# Nanobody side chains at the surface of an anti-sigma F factor antagonist

The target is the anti-sigma F factor antagonist from Natranaerobiales. Its site is largely helical, with glycines and hydrophobic side chains bordered by arginines and lysines.

Target sequence: MDINVQKKGENLIVHLSGELDHHTSNLFREKIDRELKKGIYDNLVLDLSNLSFMDSSGIGAVLGRYKKIKSQNGQVFACGMNEQVKKLAEMSGLTKVINYYQNLSELERKL

Starting nanobody (VHH) sequence: EVQLVESGGGLVQAGGSLRLSCVASGITISVHQMAWYRQPPGNERDWVATIIEEFKLYADSVKGRFTVSRDNAKNTLYLQMNSLEPEDTATYYCWDEDDDIWGQGTLVTVSS

A model of the two together, with the target as the first chain:
């Protein structure tokens, strides 16, 4: 799994590629938590357009980051879920607490 | 100081049940992201279950057989394990993700 993180104003944009599962969730947690310690962000933006697979461990890792950003009065946005990832996000309830868009361009218009 | 103490492990026949407990001190367990992991003999730790706020999440290998829960009055995390299989043999650990603190583990052995 590859993680590319960039700061854009008050937004932390995270580009994920590969798989977010029980083998890779620690890398995701550590990378994002390191960035969240550097400052306060209005939005955590997850670009999932190159993410091929997610499991329930991955959902837990995202929910944990949602809890952290929510405690700072921030929000979590996501885009680009494939059908497998979207179905898992809906079944787990993740879509009830994040704002989902089809792609990053559409998402950025809402910031 | 945050401490997590697991208990409830033991020897059980395949098809049996066990309930593991993780008693927490130094934190209020209801407001932390808590998880169960297991380490089979000679292998790395594998994720089993997570509880965060109202969400309960499970590894595919245990879904439908295991249930994570907590008792806020006792500050205790539980793992109810049903329909146990020999592949469930492992040392089980609870983890407080917010503080990155692990318990000492409790051994579960499932005999065929």
């Amino acid at each position: 799994m590859d993680i590319n993180v960039q700061k854009k104003g008050e937004n932390l944009i995270v580009h994920l590629s590969g798989e977010l599962d029980h083998h890779t969730s620690n890398l995701f947690r550590e990378k994002i938590d390191r960035e969240l310690k550097k400052g306060i962000y209005d939005n955590l933006v997850l670009d999932l357009s190159n993410l091929s697979f997610m499991d329930s461990s991955g959902i837990g890792a995202v929910l944990g980051r949602y809890k952290k950003i929510k405690s700072q009065n921030g929000q979590v946005f996501a885009c680009g879920m494939n059908e497998q990832v979207k179905k898992l996000a809906e079944m787990s309830g993740l879509t009830k607490v994040i704002n989902y868009y089809q792609n990053l361009s559409e998402l950025e218009r809402k910031l | 100081e945050v401490q997590l103490v697991e208990s409830g492990g033991g020897l059980v026949q395949a098809g049996g049940s066990l309930r593991l407990s993780c008693v927490a001190s130094g934190i209020t367990i209801s407001v932390h992201q808590m998880a169960w992991y297991r380490q089979p003999p000679g292998n790395e730790r594998d994720w089993v279950a997570t509880i965060i706020e109202e969400f309960k999440l499970y590894a595919d290998s245990v879904k439908g057989r295991f249930t994570v829960s907590r008792d806020n009055a006792k500050n205790t995390l539980y793992l109810q394990m049903n329909s146990l299989e020999p592949e469930d043999t492992a040392t089980y650990y609870c983890w407080d993700e917010d503080d990155d603190i692990w318990g000492q583990g409790t051994l579960v052995t499932v005999s065929s």

Numbering is sequential along each chain, not by an antibody scheme. All structures are computed, and every ranking reflects a prediction rather than a measurement of binding.

Initially, the binder's CDR2 loop lies against target Ile59 and Leu63, CDR1 contacts target Gly60 and Lys67, and the acidic CDR3 meets target Arg29, Arg65 and Lys67. Each variant is made from and compared with the working design, the best so far.

## 1. Val31Trp and Leu57Val

Val31Trp in CDR1, with Leu57Val in CDR2, ranks far worse. Binder Val31 originally makes a backbone hydrogen bond to target Lys67, and Leu57 rests on target Ile59. The variant cannot be placed reliably, so crowding by tryptophan and lost reach with valine are only possibilities.

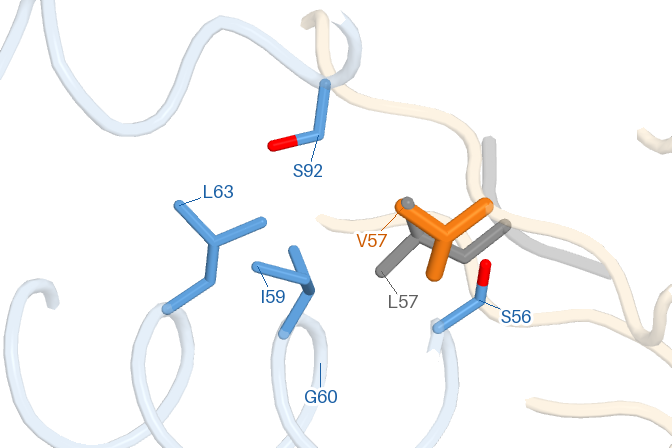
Leu57Val near target Ile59 and Leu63, with the old side chain gray, the new one orange and target residues blue. Here and below, any dashes link polar atoms that lie close in one sampled model; the text counts only contacts that most of the models share.

## 2. Phe55Ile and Leu57Phe

The CDR2 pair Phe55Ile and Leu57Phe also ranks far worse. Binder Phe55 covers target Leu63 and Gly93 beforehand, and Leu57 meets target Ile59; afterward, no dependable pose emerges. Both replacements are hydrophobic, suggesting that shape matters too.

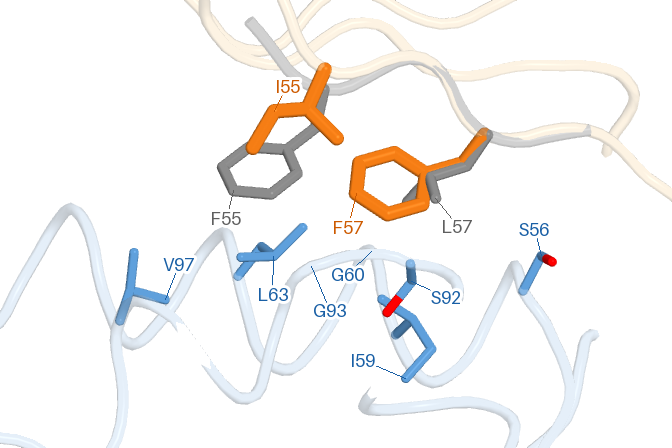
Phe55Ile and Leu57Phe laid onto the earlier pose, near target Ile59, Leu63 and Gly93.

## 3. Ile29Val

Ile29Val in CDR1 leaves the ranking essentially unchanged. Neither residue touches the target consistently, which may explain why losing a methyl group matters little. The starting sequence remains the working design.

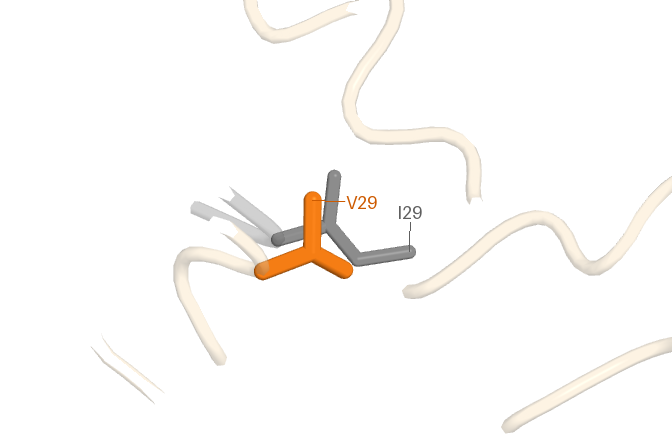
Ile29Val, with no target residue close enough to be drawn.

## 4. Glu53Leu and Tyr58Leu

With Glu53Leu and Tyr58Leu in CDR2, the variant ranks better and becomes the working design. Binder position 53 trades a salt bridge with target Lys70 for packing against target Tyr66, while position 58 only grazes target Ser56 either way. Covering an aromatic ring may be worth more than an exposed ion pair, although neither edit is isolated.

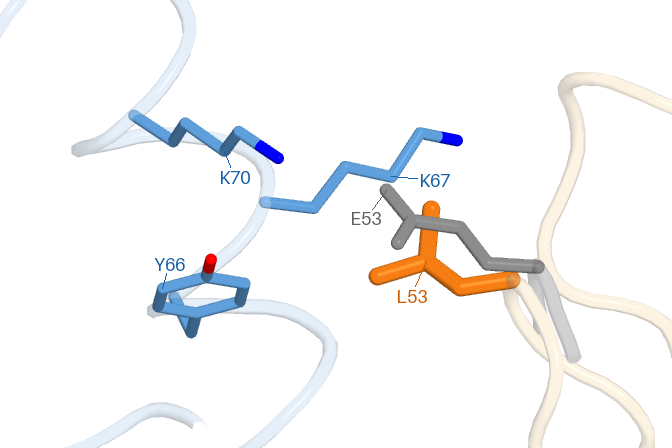
Glu53Leu beside target Tyr66, Lys67 and Lys70.

## 5. Ile52Val and Leu57Phe

Combining Ile52Val and Leu57Phe in CDR2 gives a far worse ranking. Binder position 52 leaves target Leu63 and merely brushes target Lys67, while position 57 shifts from target Ile59 to Leu63 and Ser92. Phenylalanine at 57 now features in two large losses, suggesting that its ring disturbs the loop's fit.

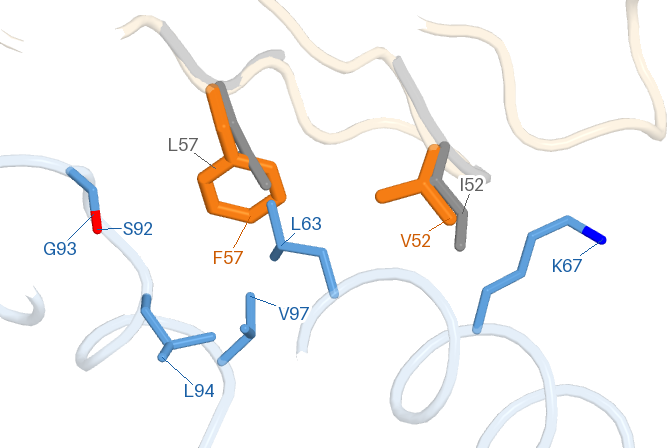
Ile52Val and Leu57Phe near target Leu63, Lys67 and Ser92, with the old binder laid onto the new pose.

## 6. Val31Tyr and Leu53Ile

Val31Tyr with Leu53Ile ranks worse. Binder position 31 keeps its backbone hydrogen bond to target Lys67, and Ile53 retains target Tyr66 while adding contact with that lysine. These contacts do not explain the decline.

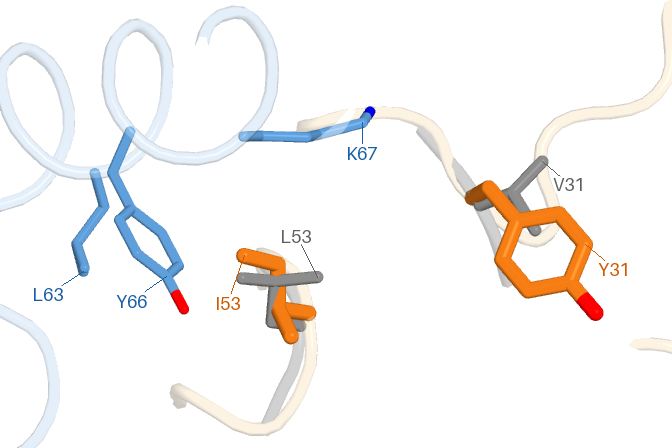
Val31Tyr and Leu53Ile with target Leu63, Tyr66 and Lys67.

## 7. Phe55Asn and Glu97Ser

A far worse ranking follows Phe55Asn in CDR2 and Glu97Ser in CDR3. In the working design, Phe55 lies against target Leu63, Ser92 and Gly93, and Glu97 forms salt bridges with target Arg29 and Arg65. The variant's placement is uncertain, but removing either the hydrophobic ring or the charge could be costly.

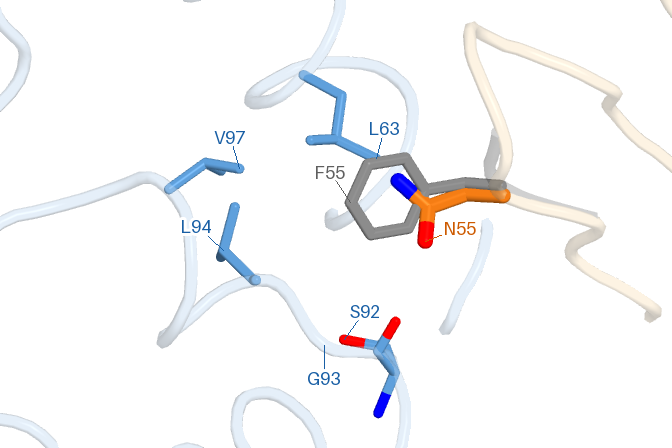
Phe55Asn laid onto the earlier pose, near target Leu63, Ser92 and Gly93.

## 8. Val31Glu and Ile52Val

Val31Glu with Ile52Val ranks better, and both edits are carried forward. Binder position 31 preserves its backbone hydrogen bond to target Lys67, and position 52 still rests on target Leu63, leaving the gain unexplained. Valine's acceptability here does point toward Leu57Phe as the likelier problem in variant 5.

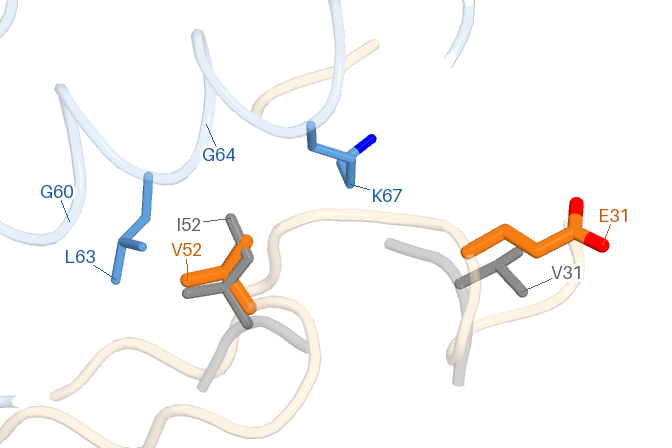
Val31Glu and Ile52Val beside target Leu63 and Lys67.

## 9. Glu31Val and Leu53Glu

Restoring two starting residues through Glu31Val and Leu53Glu ranks far worse. The backbone bond at binder position 31 persists, while position 53 gives up target Tyr66 and Lys67 to regain its salt bridge with target Lys70. As in variant 4, nonpolar packing appears preferable, though the accompanying edit may contribute.

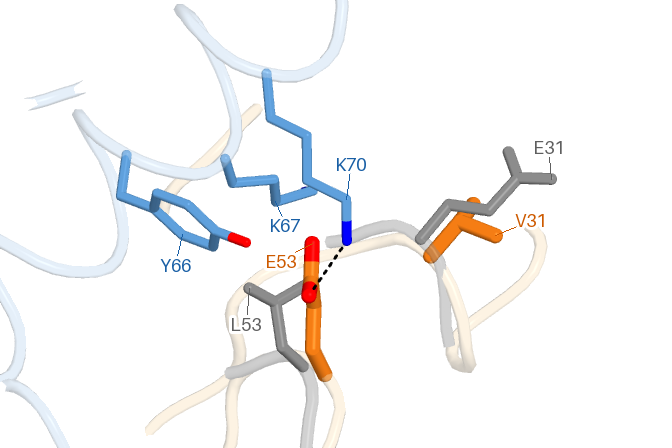
Glu31Val and Leu53Glu with target Tyr66, Lys67 and Lys70.

## 10. Asp98Asn

On its own, Asp98Asn in CDR3 ranks far worse. Binder Asp98 forms a salt bridge with target Lys67, whereas the asparagine variant has no trustworthy pose. Because the amide is similar in size but neutral, the negative charge is probably what matters.

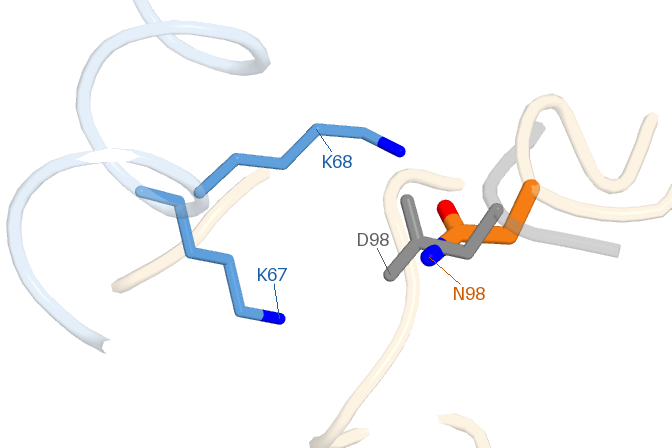
Asp98Asn near target Lys67 and Lys68.

## 11. Glu31Val and Glu97Asp

The variant carrying Glu31Val and Glu97Asp ranks worse. Binder position 31 again holds its backbone bond. The shorter acid at 97 keeps the salt bridge to target Arg65, but loses both packing and pairing with target Arg29 and sits near the like-charged target Asp33. Reach may therefore matter alongside charge, although Glu31Val could share responsibility.

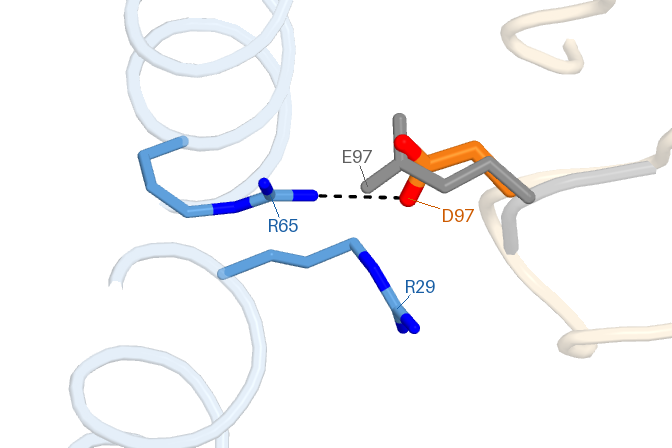
Glu97Asp with target Arg29 and Arg65.

## 12. His32Ile and Gln33Leu

Together, His32Ile and Gln33Leu in CDR1 rank worse. Binder position 32 has only marginal contact with target Lys67 in either form. Binder Gln33 hydrogen-bonds to the backbone of target Gly60 and Gly64, which leucine only skims. A bulky nonpolar group may suit this exposed backbone poorly, but the edits are not separated.

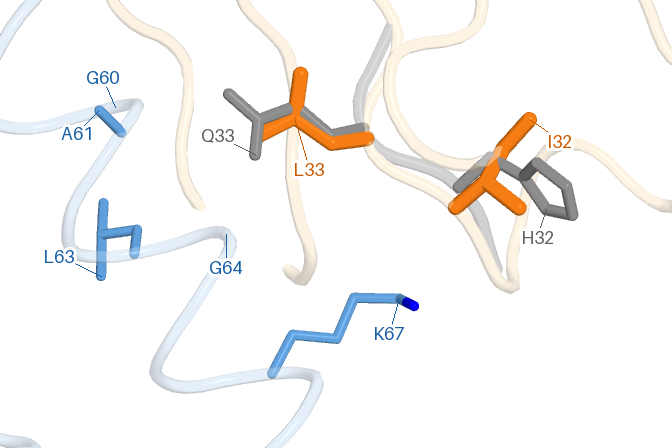
His32Ile and Gln33Leu near target Gly60, Gly64 and Lys67.

## 13. Gln33Ser

Gln33Ser ranks better and enters the working design. Serine gives up glutamine's hydrogen bonds to the target backbone and lightly touches target Gly64 and Lys67. Those bonds thus appear dispensable, and a small polar residue may fit more easily against this flat stretch of helix.

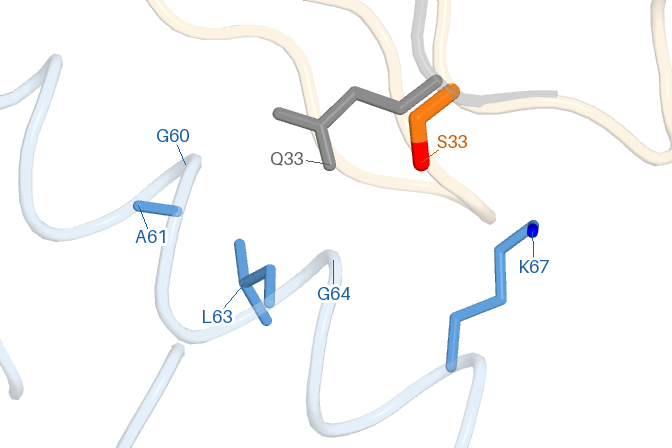
Gln33Ser beside target Gly60, Gly64 and Lys67.

## 14. His32Tyr and Phe55Leu

Pairing His32Tyr with Phe55Leu ranks far worse. Beforehand, binder His32 scarcely reaches target Lys67, while Phe55 covers target Leu63, Gly93 and Val97. No reliable pose results; leucine may be unable to replace the broad ring, though tyrosine could also disturb CDR1.

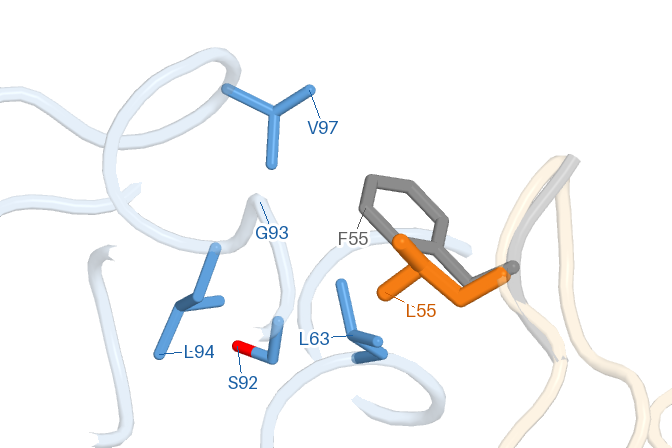
Phe55Leu laid onto the earlier pose, near target Leu63, Gly93 and Val97.

## 15. Glu31Gln and Ser33Thr

Glu31Gln and Ser33Thr produce a better ranking, and both are kept. Binder position 31 maintains its backbone bond to target Lys67, and position 33 still grazes target Gly64 and Lys67. The contacts do not reveal why this helps, but position 31 evidently needs no negative charge.

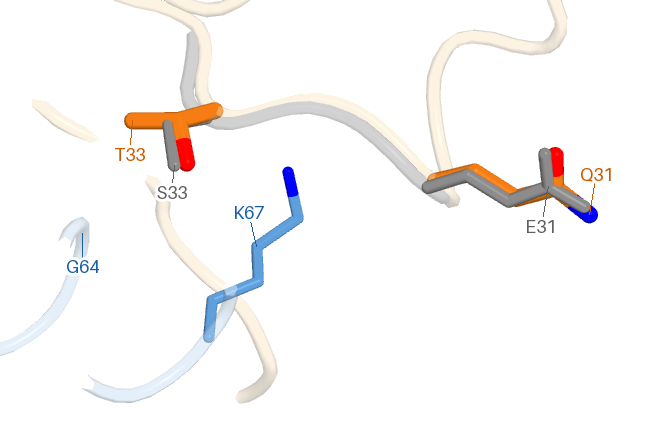
Glu31Gln and Ser33Thr with target Gly64 and Lys67.

## 16. Thr33Met and Asp98Arg

With Thr33Met and Asp98Arg, the design ranks worse. The binder adopts a different pose, with position 33 leaving target Gly64 and Lys67 to lie against target Ser56, Ile59, Leu88 and Ser92. Binder Arg98 makes no lasting contact, where aspartate pairs with target Lys67 and Lys68. Charge repulsion, methionine's length or both could drive the rearrangement.

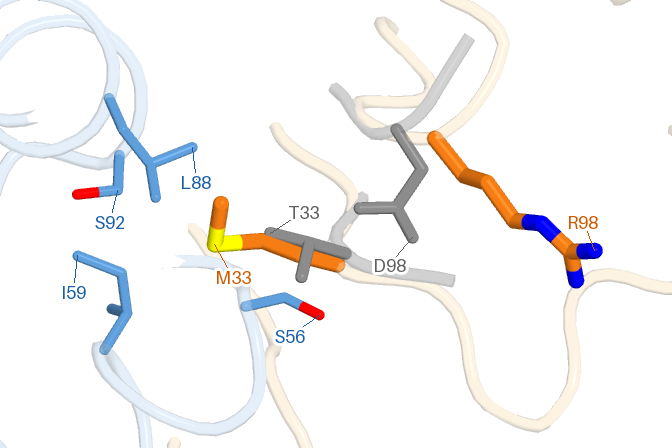
Thr33Met and Asp98Arg with target Ser56, Ile59, Leu88 and Ser92, the old binder laid onto the new pose.

## 17. Phe55Asp and Leu57Ile

Phe55Asp with Leu57Ile ranks far worse. In the working design, Phe55 covers target Leu63, Gly93 and Val97, and Leu57 meets target Ile59 and Gly60. The variant cannot be positioned with confidence. Burying a carboxylate on that nonpolar patch is probably unfavorable, and isoleucine's different branching may add to the cost.

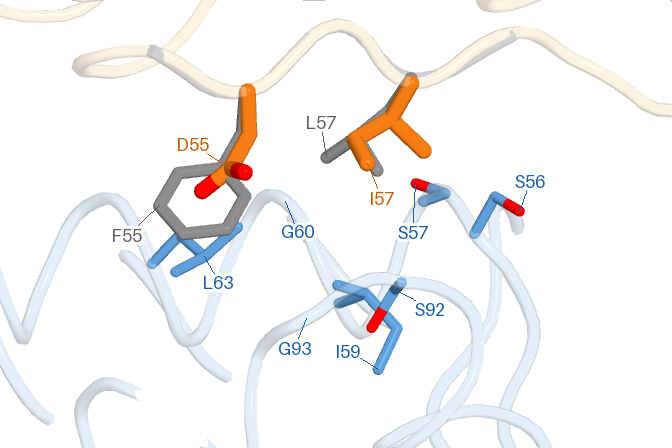
Phe55Asp and Leu57Ile laid onto the earlier pose, near target Ile59, Leu63 and Gly93.

## 18. Glu97Pro

The single edit Glu97Pro ranks far worse. The salt bridges to target Arg29 and Arg65 disappear, and proline meets target Leu88 in an altered pose. Proline both removes the charge and constrains the backbone, and either could unseat CDR3.

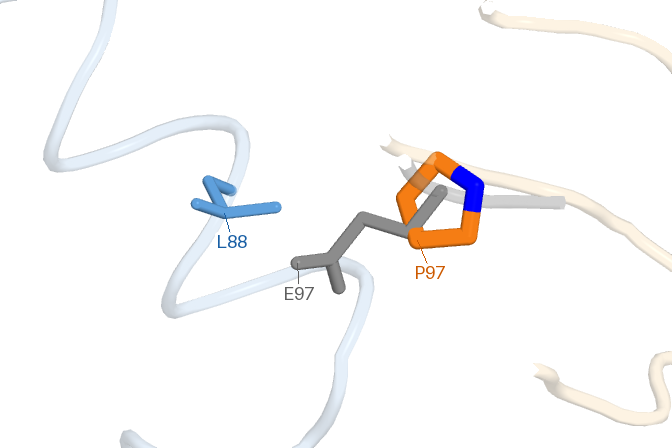
Glu97Pro near target Leu88, with the old binder laid onto the new pose.

## What the target asks of a binder

Variant 15 is the best design overall, ranking far better than the start with a confidently predicted interface. Its net edits are Val31Gln, Gln33Thr, Ile52Val, Glu53Leu and Tyr58Leu.

Final sequence: EVQLVESGGGLVQAGGSLRLSCVASGITISQHTMAWYRQPPGNERDWVATIVLEFKLLADSVKGRFTVSRDNAKNTLYLQMNSLEPEDTATYYCWDEDDDIWGQGTLVTVSS

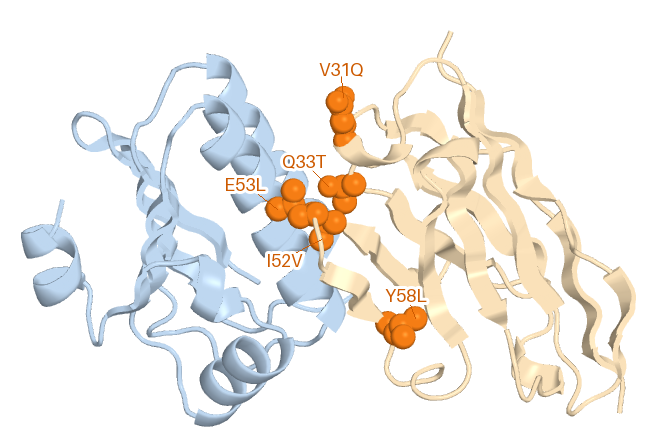
The final complex, with the target pale blue, the binder pale orange and side chains that differ from the start as orange spheres.

The predictions favor a hydrophobic CDR2 of particular shape: Val52 on target Leu63, Leu53 on target Tyr66 and Lys67, aromatic Phe55 across target Leu63, Gly93 and Val97, and Leu57 on target Ile59 and Gly60. These preferences rest on paired edits.

They also favor an acidic CDR3, with Glu97 reaching target Arg29 and Arg65, and Asp98 pairing with target Lys67 and Lys68. In CDR1, the better designs carry glutamine or glutamate at 31 and a small hydroxyl-bearing residue at 33. Three untested binder residues complete the interface: Trp47 against target Ser56 and Ser57, Lys63 hydrogen-bonded to target Ser56, and Trp95 against target Arg29.

On the same computed evidence, the changes to avoid are replacing Phe55 or Leu57, returning an acid to 53, placing a large hydrophobic residue at 33, shortening Glu97, and removing either of the charges at 97 and 98.